Side-chain replacements in a nanobody modelled against a DUF3219 family protein

The surface covered by the nanobody comprised a helix, neighbouring strands and adjoining loops of a DUF3219 family protein from Heyndrickxia ginsengihumi, and it was rich in aromatic side chains. All structures and outcomes described here were computed, and no affinity was measured. Residues were numbered sequentially along each chain, without an antibody numbering scheme.

Target sequence, possibly a single domain of the protein: MERWIKMVSAIKINDRTINITQFQEEYNKQSKYTIRFSFHVKGGLEYHDITALLYNDSFHIVIPDRKRDFTAVIQEYYTSIGDFADEDTTATFTLTLLEI

Starting nanobody sequence: QVQLVESGGGLVQAGGSLRLSCAASGNIKAPLTVGWYRQTPGSQRELVATIALLKNVGAGNTNYVDSVKGRFTISGDNAKNTVYLQMSSLKPEDTAVYYCNLFVLYRDTGGTGEYWGQGTQVTVSS

A model of the two together, with the target as the first chain:
Amino acid sequence: MERWIKMVSAIKINDRTINITQFQEEYNKQSKYTIRFSFHVKGGLEYHDITALLYNDSFHIVIPDRKRDFTAVIQEYYTSIGDFADEDTTATFTLTLLEI
Amino acid sequence: QVQLVESGGGLVQAGGSLRLSCAASGNIKAPLTVGWYRQTPGSQRELVATIALLKNVGAGNTNYVDSVKGRFTISGDNAKNTVYLQMSSLKPEDTAVYYCNLFVLYRDTGGTGEYWGQGTQVTVSS
Repeated sequence: MERWIKMVSAIKINDRTINITQFQEEYNKQSKYTIRFSFHVKGGLEYHDITALLYNDSFHIVIPDRKRDFTAVIQEYYTSIGDFADEDTTATFTLTLLEI
Repeated sequence: QVQLVESGGGLVQAGGSLRLSCAASGNIKAPLTVGWYRQTPGSQRELVATIALLKNVGAGNTNYVDSVKGRFTISGDNAKNTVYLQMSSLKPEDTAVYYCNLFVLYRDTGGTGEYWGQGTQVTVSS
């Protein structure tokens, strides 16, 4: 099998489209779908909107390039250091989501 | 709507420890992101540490500037809307006014806001 896998450059989290990088996908030991990806968030209002979006028990995920539509929870959450109050600053968010 | 109160500052000898607290009260459903900053006279306020608090994800995501890594620990208690900065192995160059900055989710309409504390002095003598 060759490495002709279509890159995933965007996903939807609760109807918000997020442009992403470093997309990885796998099935865990219980055959549950798991994805890991990164995206950039500007400080200020965007940082507020994204952190409020992520403050939920579960999330509706759509991956158009995989024709996937599922509910997930956050397993891991990491951000780069940055001055999140400064609109000229950009942080990198990395999420690991697990299908439920 | 929301008030922040920092505490825990003071005078300490080099090598000592202090624990700063940043307590939020008022119209707050949840703290989303907390940052500790510090400032010396004549300089701009600089970031020290951050923690992002998620609803169901452990202790949150922490980050530190290189000059405090291994010496400072940021942590949160969502039930008390309080964030802490444990400072150890303190050096004279850590002397500054420390401020907390809090992004909150409001209890009412799900709006958000940003709040700064009044500052607490930390003085490290050699």

On the target, the helix presented Y47, H48, T51, A52, L54, and the strands included I74, Y77, T79 and F93. One loop carried Y55 to D57 and another ran from S80 to A85. Every replacement was made in the nanobody, and each mutant was built on and compared with the best design up to that point, called the current lead.

The first mutant carried A52I in CDR2, where the alanine had packed against target Y77. Next to the starting design, it was predicted to bind better, and it became the current lead. The isoleucine reached target Y47, T51, T79 and F93 as well as Y77. The larger hydrophobic side chain probably filled space between helix and strands that a methyl group had left empty.

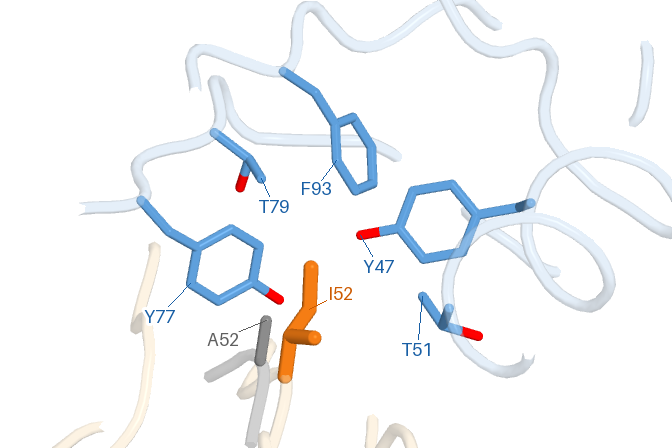
A52I among target Y47, T51, Y77, T79 and F93, with the old side chain gray, the new one orange and target residues blue. These views use one predicted model apiece and draw its polar contacts as dashes; the description keeps to bonds found in a majority of the models.

L105F changed a CDR3 leucine that lay against target Y55. When it was introduced, predicted binding held steady, and the leucine was retained. The phenylalanine kept the Y55 contact and added target A52, while framework Y37 gained a hydrogen bond to the backbone of target F84. Either hydrophobic side chain apparently sufficed here.

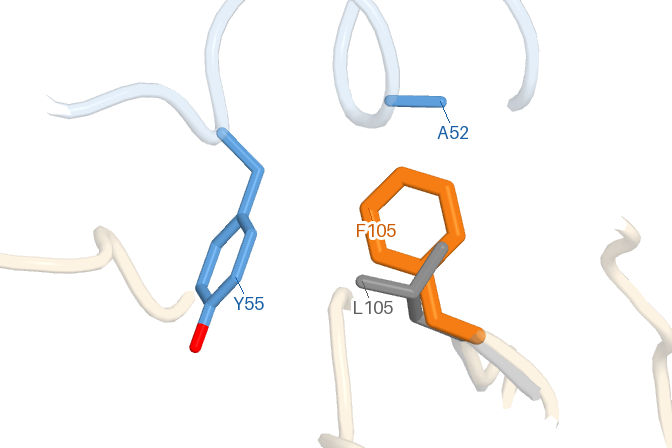
L105F beside target A52 and Y55.

A30L and L32P were combined in CDR1. Both original residues had touched target Y55, and L32 had also touched target A52. Weaker binding was computed for the pair, which was set aside. L30 made no lasting contact and P32 met only target T51, although nanobody T33 gained a hydrogen bond to target H48. Loss of packing on Y55 was a plausible cause, and proline may also have distorted the loop, but the two replacements were not tested separately.

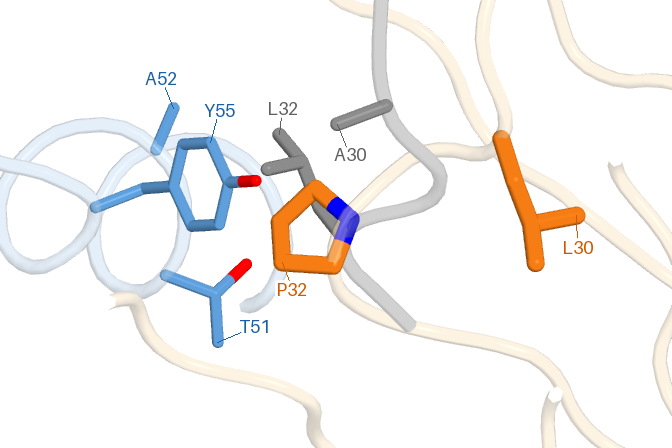
L32P and A30L near target T51, A52 and Y55.

G35D replaced a CDR1 glycine that only grazed target F84. With the aspartate in the sequence, predicted affinity was far lower, and the glycine stayed. D35 made only marginal contact with target Y47 and F84, and nanobody T33 and T50 both lost their packing on F84. A carboxylate is costly to bury without a partner, and this one probably disturbed the seating of the aromatic ring.

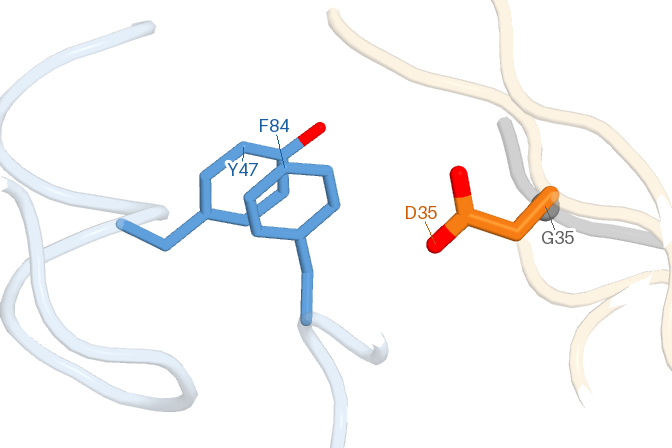
G35D next to target Y47 and F84.

Another mutant joined L32I and T33L in CDR1 with L53R and G58P in CDR2. L32 had contacted target A52 and Y55, and T33 had contacted target Y47, T51 and F84. L53 had brushed target Y55, and G58 had no stable contact. Relative to the current lead, this variant bound better in the prediction, and all four replacements were carried forward. I32 rested on target T51 and Y55, and L33 added target H48 to the threonine's partners, while R53 and P58 made little or no contact. Leucine may have suited the aromatic surroundings better than threonine, and proline may have stiffened CDR2, but no single replacement could be credited.

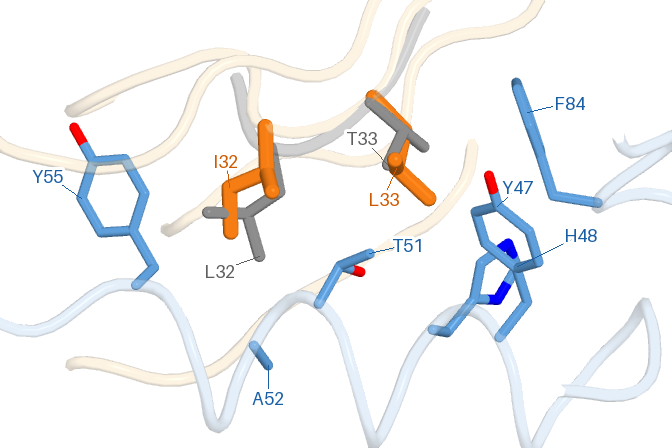
T33L and L32I against target Y47, H48, T51, A52, Y55 and F84.

P31I in CDR1 was paired with E114V in CDR3. The proline had no persistent target contact, and the glutamate lay against target H48. On their introduction, modelled binding improved, and this mutant became the current lead. I31 likewise stayed clear of the target, and V114 still packed on H48. Framework Y37 gained hydrogen bonds to the backbone of target F84 and A85, whereas the contacts of nanobody I52 with target F93 and nanobody N101 with target F84 lapsed. A nonpolar neighbour may have suited the histidine ring, although a change in CDR1 shape could equally have contributed.

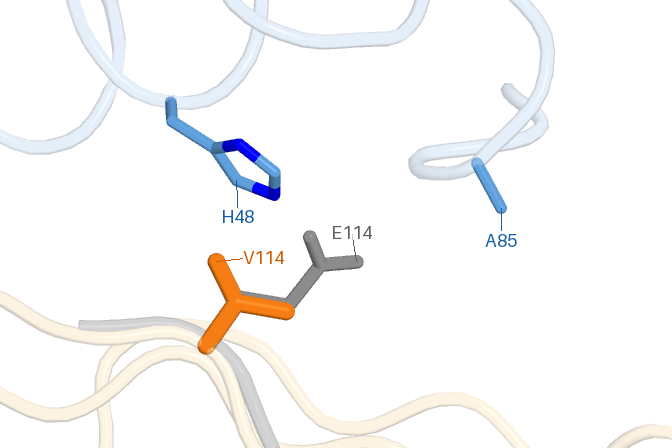
E114V near target H48 and A85.

I52L altered a CDR2 residue that then packed against target Y47, Y77 and T79 and formed a backbone hydrogen bond to Y77. Tighter binding was computed for this replacement, and it was adopted. The leucine kept both interactions with Y77 and exchanged Y47 and T79 for target T51 and F93. Nanobody L54 also gained a backbone hydrogen bond to Y77. Because the two side chains are isomers, shape was the likely explanation: branching farther from the backbone may have let CDR2 settle against the strand.

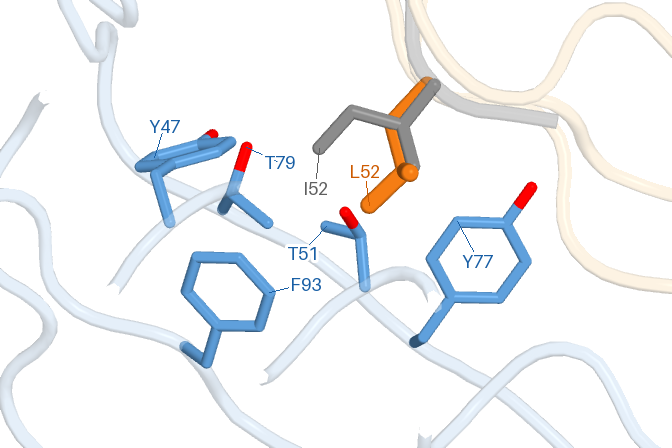
I52L among target Y47, T51, Y77, T79 and F93.

L33M in CDR1 and T50M in CDR2 were made together. L33 had been in contact with target Y47, T51 and F84, and T50 with F84. With both methionines present, expected affinity was lower, and neither was kept. M33 lost T51, and M50 touched target I81 in place of F84. The longer, more flexible side chains may have fitted less snugly around F84, though the responsibility could not be divided.

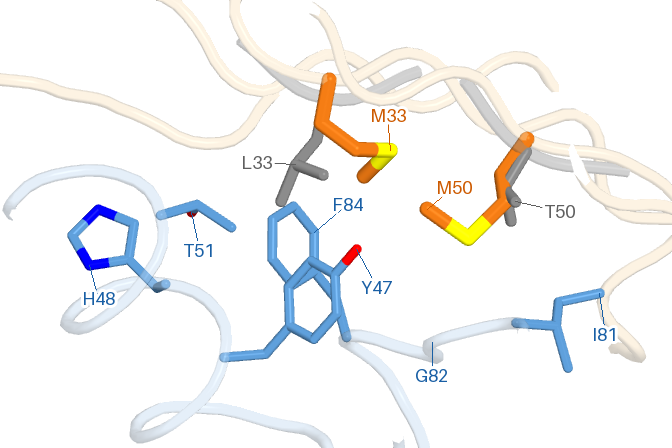
L33M and T50M near target Y47, H48, T51, I81, G82 and F84.

L33T restored the starting CDR1 residue and was accompanied by F103W in CDR3. The leucine had lain against target Y47, T51 and F84, and the phenylalanine against target H48 and A52. Beside the current lead, this variant was predicted to bind far worse, and it was discarded. T33 touched and hydrogen bonded to Y47 but lost T51 and F84, while W103 contacted Y47, H48 and F84 and left A52. Reduced hydrophobic packing at position 33, crowding by the indole, or both could have accounted for the drop.

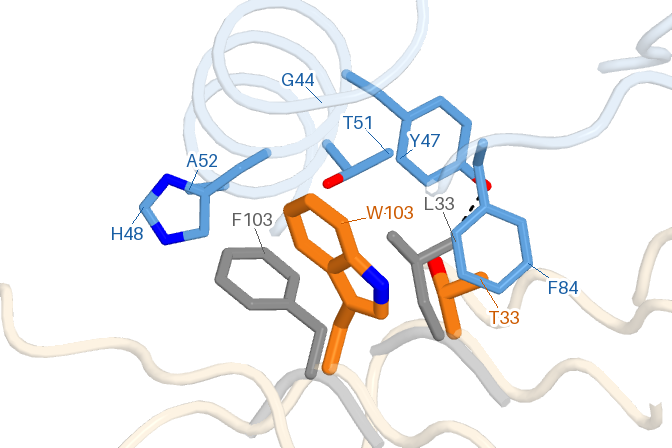
F103W and L33T near target G44, Y47, H48, T51, A52 and F84.

L54I changed the CDR2 leucine that packed against the target's own L54 and Y77 and made a backbone hydrogen bond to Y77. When it was introduced, predicted binding declined, so the leucine remained. The isoleucine touched target I74 and Y77 but lost target L54 and the hydrogen bond, although framework N61 gained a backbone bond to Y77. Its shape apparently could not bridge strand and helix as leucine did.

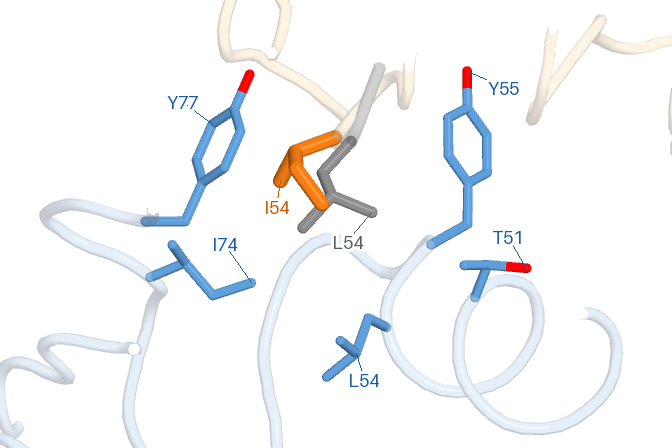
L54I near target T51, L54, Y55, I74 and Y77.

R53K exchanged a CDR2 arginine that only skimmed target Y55 and Y77. Essentially unaltered binding was computed, and the arginine was retained. The lysine was just as peripheral, which suggested that the choice between these basic side chains mattered little.

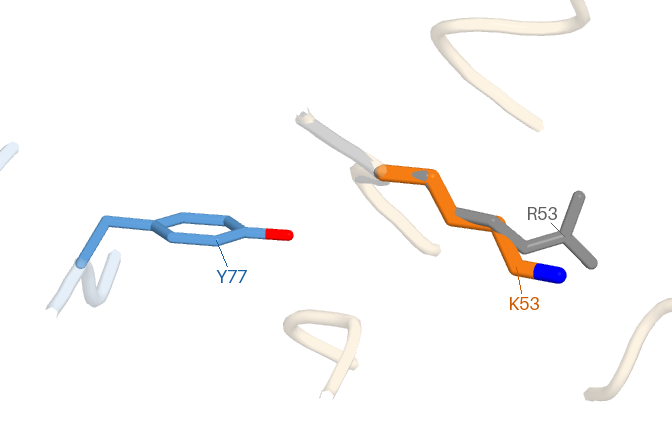
R53K near target Y77.

V57A shortened a CDR2 valine that rested on target I74 and Y77. With alanine in place, predicted affinity was about the same, and the current lead stood. A57 kept Y77 and lost I74, so the valine's contact with I74 appeared to be dispensable.

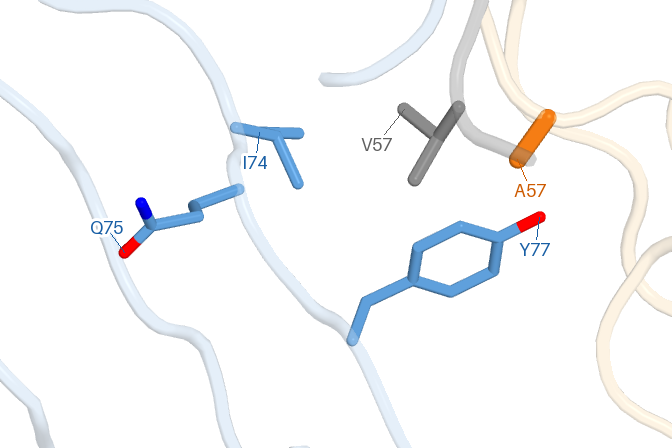
V57A near target I74, Q75 and Y77.

A further mutant combined L33V with three returns to starting residues, I32L, R53L and V114E. In CDR1, I32 had contacted target T51 and Y55, and L33 had contacted target Y47, T51 and F84. R53 had been peripheral, and V114 had packed on target H48. Compared with the current lead, the variant bound far worse in the model and was not kept. L32 added target A52, V33 retained the leucine's partners, and L53 remained marginal. E114 hardly reached H48, and framework Y37 lost its packing and hydrogen bond with target A85, although nanobody F103 gained target Y47 and F84. Looser contact around H48 and A85 may have contributed, but the contacts did not clearly explain so large a loss or single out one replacement.

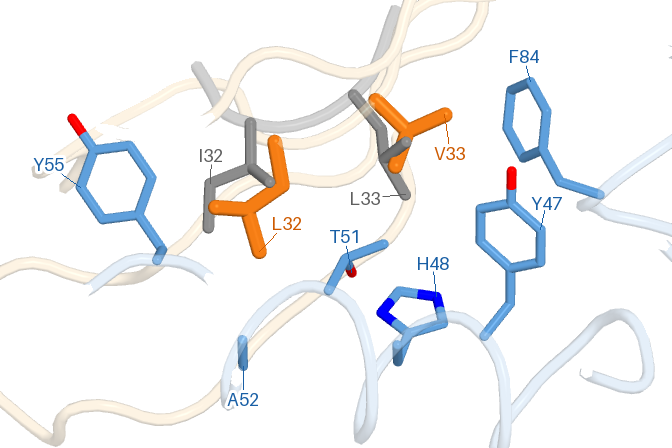
L33V and I32L against target Y47, H48, T51, A52, Y55 and F84.

K55T replaced the CDR2 lysine that lay along target Y55, N56 and D57 and formed a salt bridge with D57. On its introduction, modelled binding declined, and the lysine was kept. The threonine scarcely reached target Y55 and N56. Nanobody N56 also lost its hydrogen bond to D57, and nanobody V57 lost target I74. A short, neutral side chain presumably supplied neither the reach nor the charge to hold this acidic loop.

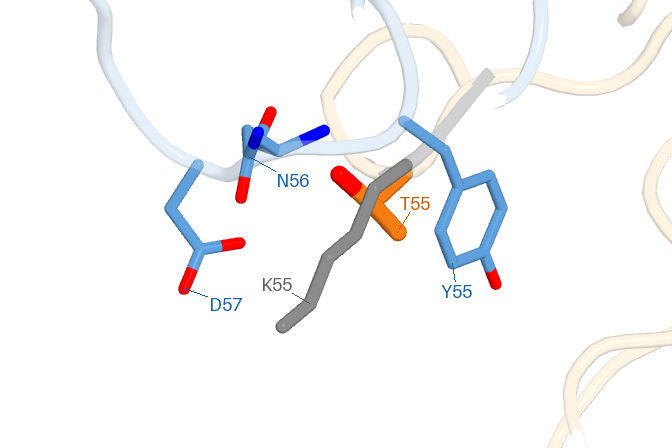
K55T near target Y55, N56 and D57.

L54P again changed the CDR2 leucine that spanned target L54 and Y77 and hydrogen bonded to Y77 through its backbone. Weaker binding was computed, and the proline was rejected. It packed only on Y77, and nanobody positions 52 and 54 both lost their backbone bonds to that residue, although framework N61 gained a bond to its backbone. Nanobody L52 also lost target F93, and V57 lost Y77. Proline lacks an amide hydrogen and restricts the backbone, which may have compounded the loss of target L54 that was also seen with isoleucine.

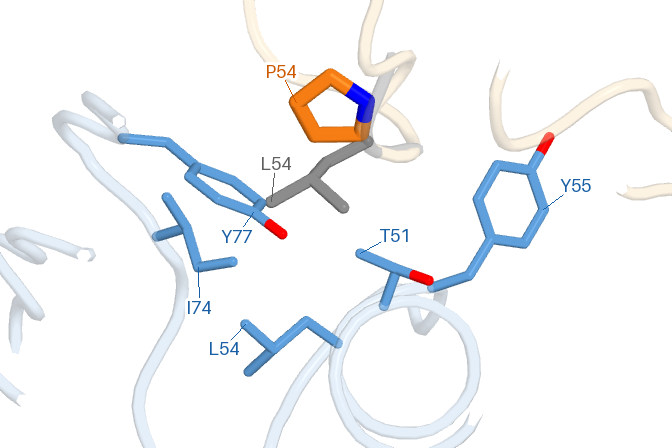
L54P near target T51, L54, Y55, I74 and Y77.

L52F enlarged the CDR2 residue that contacted target T51, Y77 and F93 and made a backbone bond to Y77. With phenylalanine in the sequence, expected affinity was roughly unchanged, and the leucine stayed. The ring preserved these interactions and added target L54 and T79. However, nanobody L54 lost its backbone bond to Y77 as N61 gained one, and nanobody N56 lost its bond to target D57. The extra packing may have been offset by displacement of the loop.

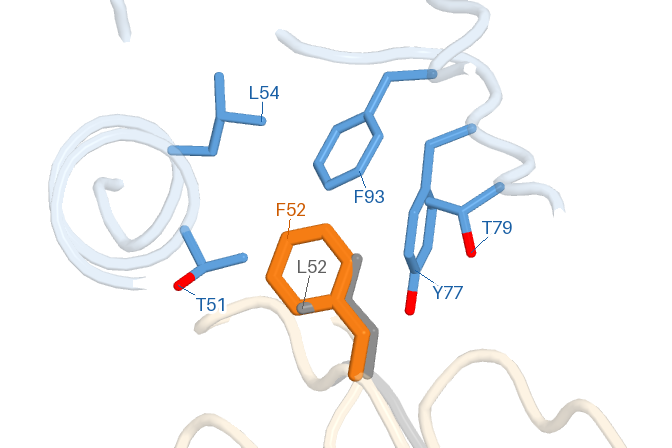
L52F among target T51, L54, Y77, T79 and F93.

I32R changed the CDR1 isoleucine that sat on target T51 and Y55. Next to the current lead, this variant was predicted to bind far worse, and it was dropped. The arginine touched target A52 and Y55 but formed no salt bridge. Nanobody F103 lost A52, and Y37 lost its hydrogen bond to the backbone of target A85. A long, charged side chain on this uncharged patch probably disturbed the neighbouring packing.

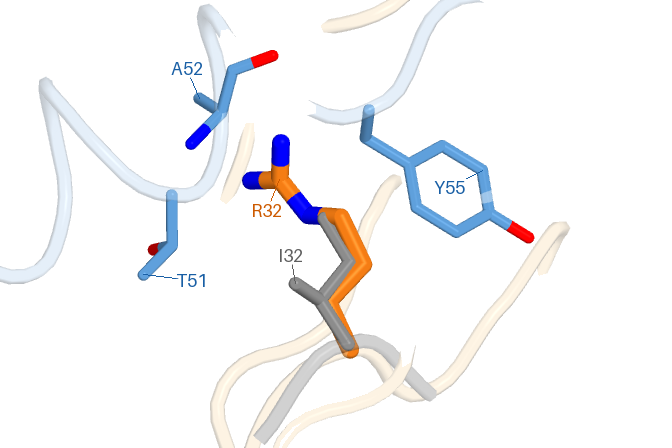
I32R near target T51, A52 and Y55.

The best design overall was the lead established by I52L. It differed from the start by P31I, L32I, T33L, A52L, L53R, G58P and E114V, and it was predicted to bind far better, with a confidently modelled interface.

Final nanobody sequence: QVQLVESGGGLVQAGGSLRLSCAASGNIKAIILVGWYRQTPGSQRELVATILRLKNVPAGNTNYVDSVKGRFTISGDNAKNTVYLQMSSLKPEDTAVYYCNLFVLYRDTGGTGVYWGQGTQVTVSS

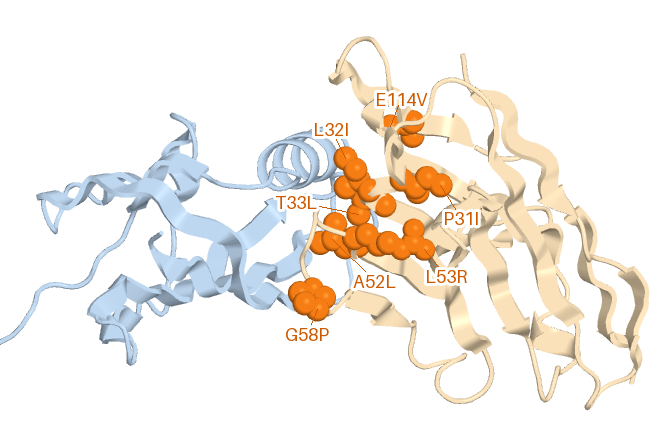
The final complex, with the target pale blue, the nanobody pale orange and the side chains that differ from the start shown as orange spheres.

Taken together, the predictions favored well-shaped hydrophobic side chains over the target's helix and strands. Nanobody position 52 did best with leucine or phenylalanine reaching target T51, Y77 and F93. Position 54 preferred leucine, which bridged target L54 and Y77, with both positions making backbone bonds to Y77. The favored design placed I32 on target T51 and Y55, L33 among target Y47, T51 and F84, and F103 and V114 on target H48, although these choices were mostly tested in combination. The clearest useful charge was nanobody K55, paired with target D57. Framework Y37, N61 and N63, which were never varied, supplied hydrogen bonds to target D83, A85 and T79.

The models tolerated lysine at nanobody position 53, alanine at 57 and phenylalanine at 105. They disfavored aspartate in place of G35, arginine at 32, isoleucine or proline at 54, and threonine at 55, as well as every tested combination that removed L33. Additional contacts alone did not reliably improve predicted binding, which appeared to depend more on side-chain shape and on keeping unpaired charges away from the aromatic surface.